# A nanobody against a bacterial SnoaL-like domain-containing protein

The target was a bacterial SnoaL-like domain-containing protein.

Target sequence: MSNIQLIEKVYETFAAGDMDGWASLHTSDFEFKYLGNLPFSGTFVGPQNAINECFSNIPKYLENFLVTPKRMFECEDTVFVHIHMTATNLDTEAMHMFVVNEGRVKKFQGFDNTGLMTEAFINNN

Starting nanobody, numbered sequentially along its chain: QVQLVESGGGSVQAGGSLRLSCAASGQPLSDYNTGWFRQAPGKEREGVAALIGFLGFKYYADSVKGRFTVSLDNAKNTVYLQMNSLKPEDTALYYCAAVRKNFGNVLDPSKYDYWGQGTQVTVSA

Co-folded model of the target and the binder:
Amino acid sequence: MSNIQLIEKVYETFAAGDMDGWASLHTSDFEFKYLGNLPFSGTFVGPQNAINECFSNIPKYLENFLVTPKRMFECEDTVFVHIHMTATNLDTEAMHMFVVNEGRVKKFQGFDNTGLMTEAFINNN
Amino acid sequence: QVQLVESGGGSVQAGGSLRLSCAASGQPLSDYNTGWFRQAPGKEREGVAALIGFLGFKYYADSVKGRFTVSLDNAKNTVYLQMNSLKPEDTALYYCAAVRKNFGNVLDPSKYDYWGQGTQVTVSA
Repeated sequence: MSNIQLIEKVYETFAAGDMDGWASLHTSDFEFKYLGNLPFSGTFVGPQNAINECFSNIPKYLENFLVTPKRMFECEDTVFVHIHMTATNLDTEAMHMFVVNEGRVKKFQGFDNTGLMTEAFINNN
Repeated sequence: QVQLVESGGGSVQAGGSLRLSCAASGQPLSDYNTGWFRQAPGKEREGVAALIGFLGFKYYADSVKGRFTVSLDNAKNTVYLQMNSLKPEDTALYYCAAVRKNFGNVLDPSKYDYWGQGTQVTVSA
């Protein structure tokens, strides 16, 4: 499975709510870094920690949340993904960075527009 | 394996509210993606609202955003559709549906495996 195909499966499992499938695509020491000061921002080690502490909190703030990969760019062990990110009151773009180790994702870092995301939060509208 | 029974339909005047219930038996709905669909006479069945059971992400058709709310009560194994500010164009047979895991458009009826019998909602001017 190519690195691009691996990252495609990461977005597929996330969108389907298949958290066991999503977690299996990552290393046990996987680092999920979500920058900014959102309620679900932080650095989370282990795929289950990212699920419990980041992903489970997103729907408290955003409705109709979709992350749509537009283009993927691979260089060595790293994949960058240009993202169309939409939700109720949100239409923005992002870049996601993935580092792959031996067919599994080892690191993720999101470069999202956290200001626009905050403006779209359910409790701000 | 999962069995779904809708209730709460009826007749209401425009501007009114109704709450539909979808009681599930056999399996916990938290293991499923669930959705509400509707079919008006002479039209195709369309997605209205959906919920990703484990994480709690919620999705709404454009025509019902801000008026309808989907929710899950795990203790009662029941998914609800709260319908406010009803319009005559909301008149339809409303169905509850479930699927264990599925990627794609969560408002696409072809992605769902288990269906209820439907409950009629009629909104008069």

Every structure and every effect on binding described here was computed, and none was measured in an experiment.

## The CDR2 and CDR3 loops

Round 1 made three swaps in the binder: Phe54→Leu in CDR2, and Lys101→His and Phe103→Asn in CDR3. Phe54 had rested on target Met19 and Ile51, Lys101 had formed a salt bridge with target Asp18, and Phe103 had covered target Glu12 and Ala16. Predicted affinity rose, and this variant became the template, the design on which further swaps were made. Leu54 kept the Met19 contact, His101 lay against Asp18 without a salt bridge, and Asn103 only grazed Glu12. These reduced contacts did not explain the gain, and no one swap could be credited.

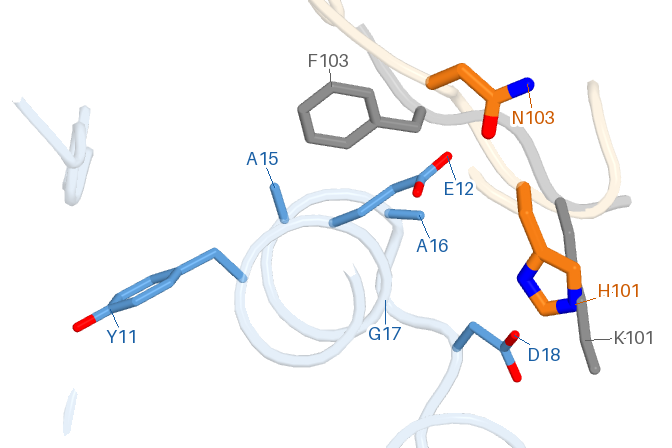
Phe103→Asn and Lys101→His near target Glu12, Ala16 and Asp18, with old side chains gray, new ones orange and target residues blue. Only one of the repeated predictions is pictured each time, with dashes for its possible hydrogen bonds; the text goes by what most predictions agree on, which may be fewer bonds.

Round 2 tried Gly56→Phe in CDR2, where the glycine had just brushed target Pro59. Predicted affinity fell steeply, and the template was kept. The variant could not be placed on the target with confidence. There may have been no room for a ring, or the loop may have needed a backbone shape that glycine adopts most easily.

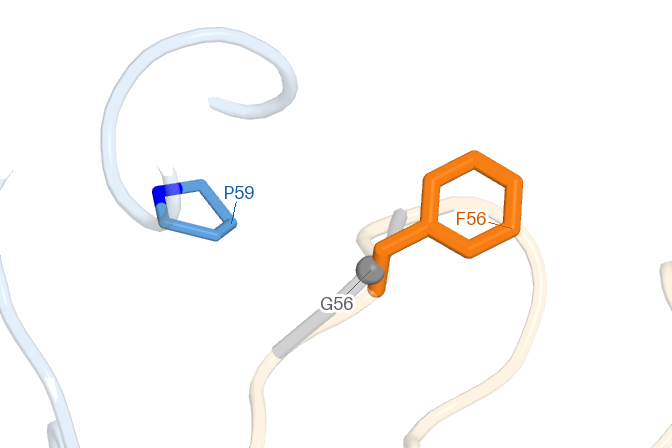
Gly56→Phe beside target Pro59.

Round 3 combined Leu55→Ser, Tyr59→Gln and Asn102→Val. In CDR2, Leu55 had packed against target Met19 and Phe55, while Tyr59 had lain along target Asn64, Phe65 and Leu66 and hydrogen-bonded to the Phe65 backbone. Asn102, in CDR3, had lightly touched target Ala16. A large fall in predicted affinity left the template unchanged. No reliable complex emerged, plausibly because two smaller, polar side chains could not cover the target's nonpolar surface.

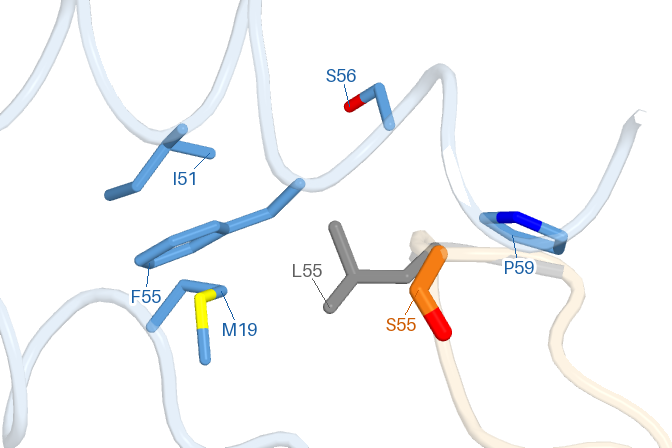
Leu55→Ser, overlaid on the template's pose, near target Met19, Ile51 and Phe55.

Round 4 made the single swap Asn103→Tyr, replacing a residue that scarcely reached target Glu12. Predicted affinity rose, and Tyr103 entered the template. The tyrosine packed against target Ala16 and hydrogen-bonded to target Asp18, while binder Asn102 gained a backbone-to-backbone hydrogen bond with Ala16. A long side chain with a polar tip probably helped settle CDR3 against the end of this target helix.

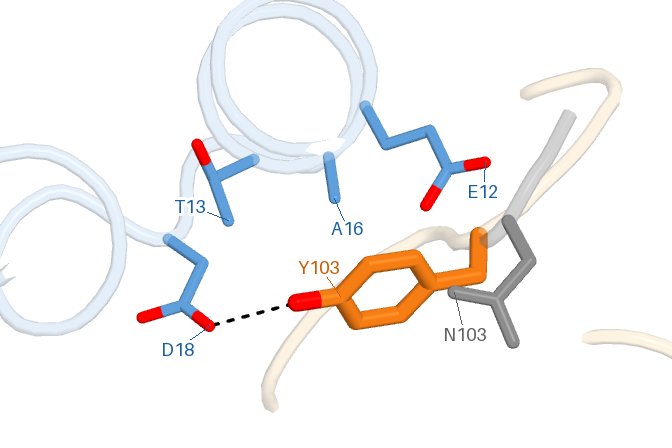
Asn103→Tyr among target Glu12, Thr13, Ala16 and Asp18.

## The nonpolar patch and the area around target Ala16

Round 5 introduced Phe57→Tyr, His101→Lys and Tyr103→Phe. Phe57, in CDR2, had nestled among target Phe14, Ile58, Pro59 and Phe65. His101 had touched target Asp18, and Tyr103 had engaged both Ala16 and Asp18. Predicted affinity dropped sharply, so the swaps were discarded. The binding geometry became uncertain. Since Lys101 and Phe103 had both made contacts in the starting design, suspicion fell mainly on Tyr57, whose hydroxyl would be costly to bury among nonpolar groups.

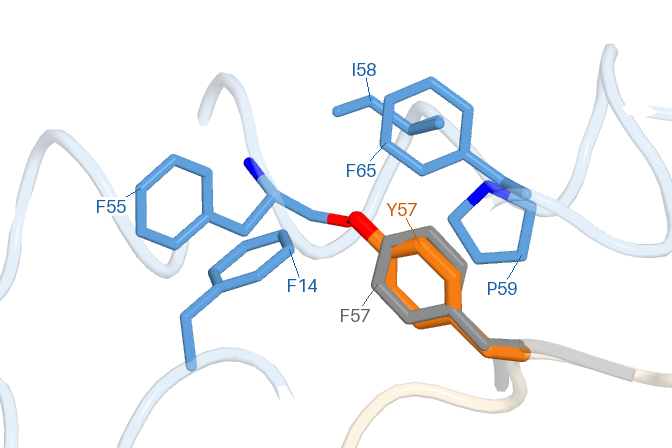
Phe57→Tyr amid target Phe14, Ile58, Pro59 and Phe65.

Round 6 paired Phe57→Ile with Tyr59→Ser, replacing the ring in that nonpolar patch and the ring along target Asn64 to Leu66. The template stayed, as predicted affinity fell far below it. No trustworthy arrangement of the two proteins was found. Isoleucine is hydrophobic but lacks a broad, flat face, and serine was probably too short to reproduce the tyrosine's packing or its hydrogen bond.

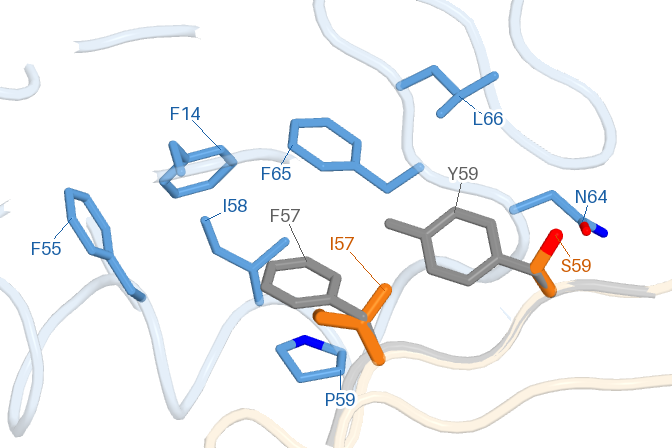
Phe57→Ile and Tyr59→Ser, overlaid on the template's pose, with target Phe14, Pro59, Asn64 and Phe65.

Round 7 tested Asn33→Ser in CDR1, where the asparagine had hydrogen-bonded to the backbone of target Ala16. Predicted affinity held about level, and the template retained Asn33. Serine lost the bond and only skimmed Ala16, while binder Tyr103 gained packing against target Glu12. Either the bond contributed little or the new contact offset its loss.

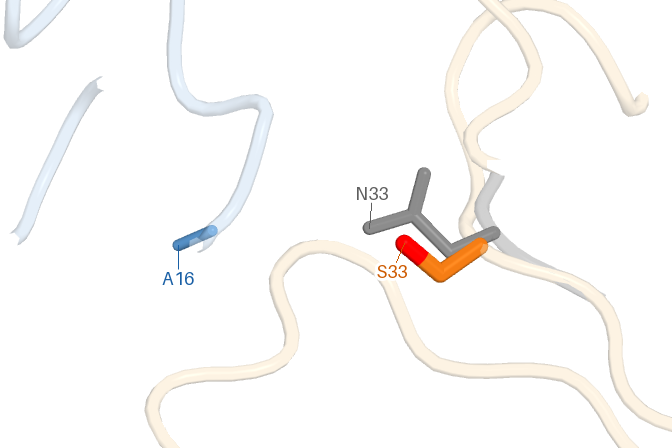
Asn33→Ser next to target Ala16.

Round 8 exchanged one aromatic residue for another twice, with Phe57→Trp and Tyr59→Phe. Both old rings had touched target Phe65, and Tyr59 had also bonded to its backbone. Predicted affinity fell heavily, and neither swap was kept. The modelled complex was too uncertain to yield contacts. Tryptophan may have been too bulky for the patch, and phenylalanine lacked the hydrogen-bonding hydroxyl, but the two effects could not be separated.

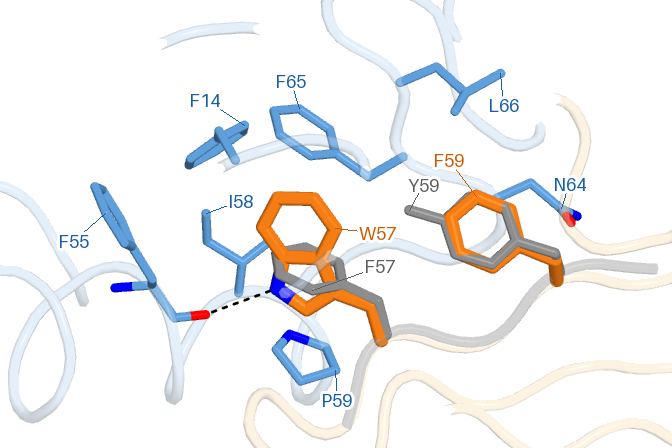
Phe57→Trp and Tyr59→Phe with target Phe14, Ile58, Asn64, Phe65 and Leu66.

Round 9 brought together Leu55→Phe, Tyr59→Lys and Tyr103→Glu. On the target, Leu55 had contacted Met19 and Phe55, Tyr59 the stretch from Asn64 to Leu66, and Tyr103 Ala16 and Asp18. The result was a steep fall in predicted affinity, and the template stood. With no dependable placement, several causes remained possible: crowding at binder position 55, loss of the ring at 59, and repulsion between Glu103 and the target's acidic Glu12 and Asp18.

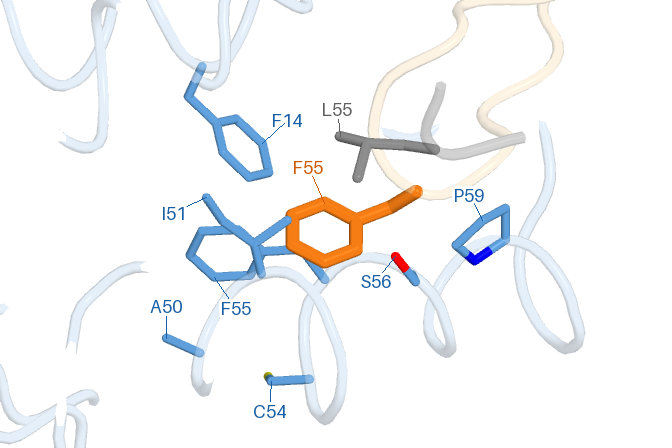
Binder Leu55→Phe, overlaid on the template's pose, near target Phe14, Ile51 and Phe55.

Round 10 made two CDR2 swaps, Ile52→Val and Leu55→Glu. Ile52 had made glancing contact with target Gly17, and Leu55 had leaned on target Met19 and Phe55. Predicted affinity plunged, and both swaps were dropped. The nanobody had no well-defined position on the target. Putting a carboxylate against hydrophobic side chains seemed a likelier cause than trimming one carbon from Ile52.

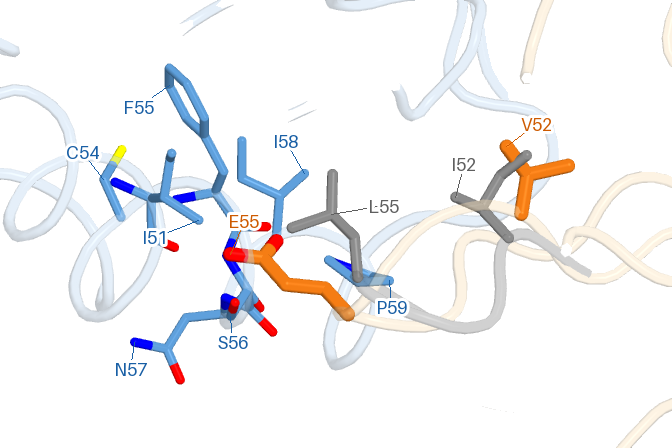
Leu55→Glu and Ile52→Val, overlaid on the template's pose, with target Ile51, Phe55 and Pro59.

Round 11 replaced three rings through Phe57→Met, Tyr59→Gln and Tyr103→Asn. The first two had flanked target Phe65, and the third had spanned target Ala16 and Asp18. Predicted affinity fell by a wide margin, leaving the template in place. New contacts could not be assigned reliably. Asn103 had been compatible with a modelled complex in round 1, so the loss of aromatic packing in CDR2 probably mattered more.

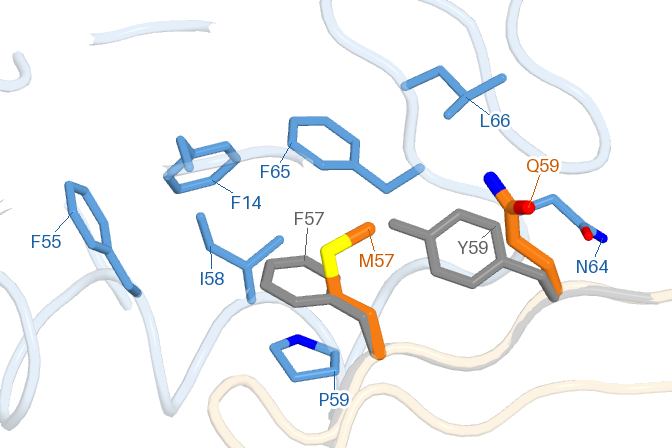
Phe57→Met and Tyr59→Gln, overlaid on the template's pose, beside target Phe14, Pro59, Phe65 and Leu66.

Round 12 joined Phe57→Trp to His101→Asn and Asn102→Tyr. Phe57 had occupied the nonpolar patch, His101 had rested on target Asp18, and Asn102 had shared a backbone hydrogen bond with target Ala16. A sharp drop in predicted affinity ruled the set out. As in round 8, a variant carrying Trp57 had no convincing bound arrangement. This suggested a size limit, although tryptophan was never tested alone.

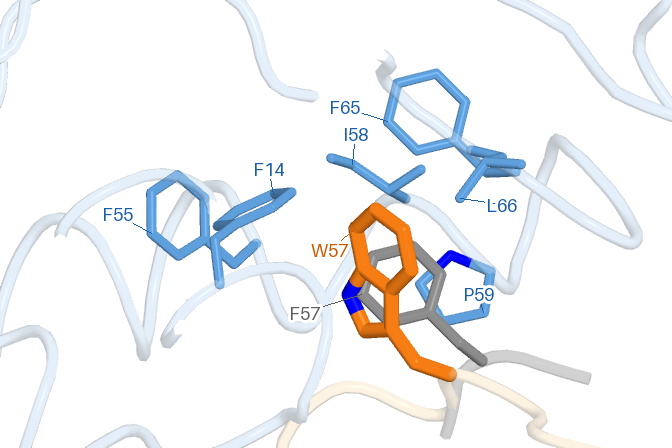
Phe57→Trp among target Phe14, Phe55, Ile58, Pro59 and Phe65.

## The target loops at Gly17–Asp18 and Leu62–Phe65

Round 13 applied Gly56→Asp and His101→Ile. The glycine had sat at the edge of target Pro59, and the histidine against target Asp18. Predicted affinity fell greatly, and the template was retained. How this variant would dock was unresolved. Together with round 2, the result suggested that position 56 needed glycine, though a nonpolar isoleucine may also have been a poor neighbor for Asp18.

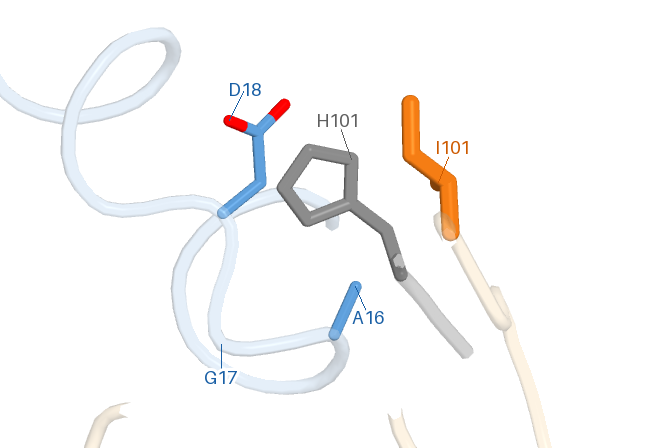
His101→Ile near target Ala16, Gly17 and Asp18.

Round 14 comprised Leu54→Phe, Asn102→Ala and Tyr103→Phe. Leu54 had touched target Met19, while Asn102 and Tyr103 had hydrogen-bonded to target Ala16 and Asp18, respectively. Predicted affinity sank far below that of the template, which was kept. On the target, Phe54 met Ile51 instead of Met19, Ala102 merely brushed Ala15 and Ala16, and Phe103 lay against Glu12. The loss of both CDR3 hydrogen bonds may have caused the fall, as may the added bulk at position 54.

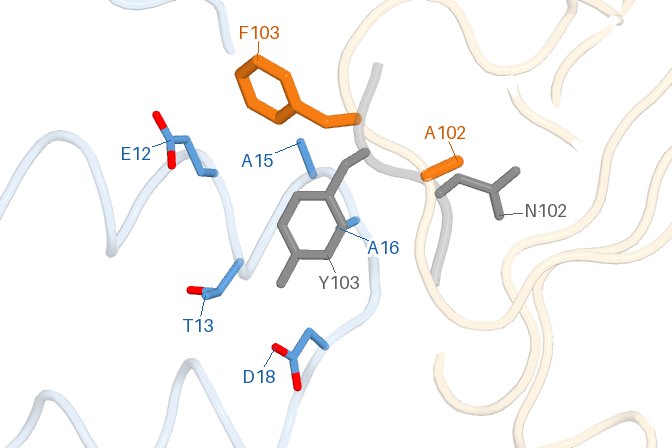
Tyr103→Phe and Asn102→Ala with target Glu12, Ala15, Ala16 and Asp18.

Round 15 made the CDR2 swaps Leu54→Ser and Lys58→Arg. Leu54 had packed against target Met19, and Lys58 had held target Asn64 through a backbone-to-backbone hydrogen bond. Predicted affinity rose, and both swaps passed into the template. Ser54 hydrogen-bonded to the backbone of target Gly17. Arg58 preserved the Asn64 bond and added a salt bridge to target Glu63 and a hydrogen bond to the backbone of target Pro59, probably because its guanidinium group can serve several acceptors at once. Either swap, or both, could have produced the gain.

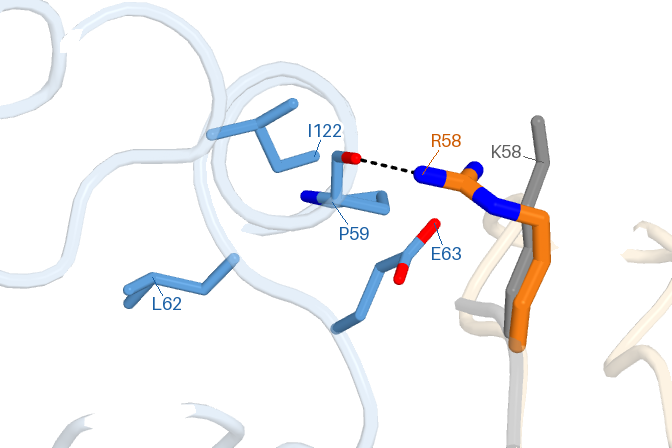
Lys58→Arg beside target Pro59, Leu62, Glu63 and Ile122.

Round 16 tested Tyr103→Lys. In this template, the tyrosine had lain against target Glu12 and Ala16 and hydrogen-bonded to target Asp18. Predicted affinity was essentially unchanged, so Tyr103 stayed. Lysine formed a salt bridge with Glu12, which apparently made up for the contacts it gave away.

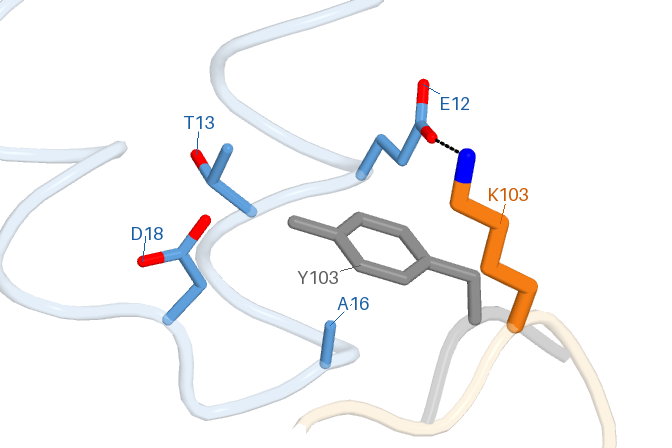
Tyr103→Lys among target Glu12, Thr13, Ala16 and Asp18.

## The whole interface

The best design was the template from round 15. It differed from the start by Phe54→Ser, Lys58→Arg, Lys101→His and Phe103→Tyr, had a far higher predicted affinity, and formed a confidently modelled interface.

Final nanobody: QVQLVESGGGSVQAGGSLRLSCAASGQPLSDYNTGWFRQAPGKEREGVAALIGSLGFRYYADSVKGRFTVSLDNAKNTVYLQMNSLKPEDTALYYCAAVRHNYGNVLDPSKYDYWGQGTQVTVSA

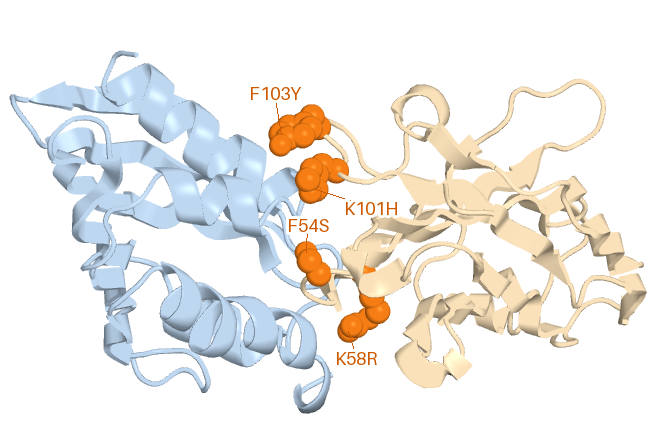
The whole final complex, with the target pale blue, the binder pale orange and the side chains that differ from the start as orange spheres.

The predictions favored a binder built around a hydrophobic CDR2 core: Leu55 against target Met19 and Phe55, Phe57 among target Phe14, Ile58, Pro59 and Phe65, and Tyr59 along target Asn64 to Leu66. Every variant that altered one of these three lost much predicted affinity, although each also carried other swaps. Binder Gly56 appeared best left as glycine.

Around that core, the predictions favored polar partners for the target's exposed backbone and acidic side chains. Binder Ser54 bonded to target Gly17, and binder Arg58 to target Pro59 and Glu63, while the backbones of Arg58 and framework Tyr60 held target Asn64. Binder Asn33 and Asn102 engaged target Ala16, though serine served about equally at 33, and His101 lay against target Asp18. Position 103 did best with a long side chain able to pair with an acid, either tyrosine or lysine.

The changes to avoid, on these predictions, were polar or bulkier residues at binder position 55, a bulky or acidic side chain at 56, altered or missing rings at 57 and 59, and, more tentatively, a large ring at 54 or a negative charge at 103.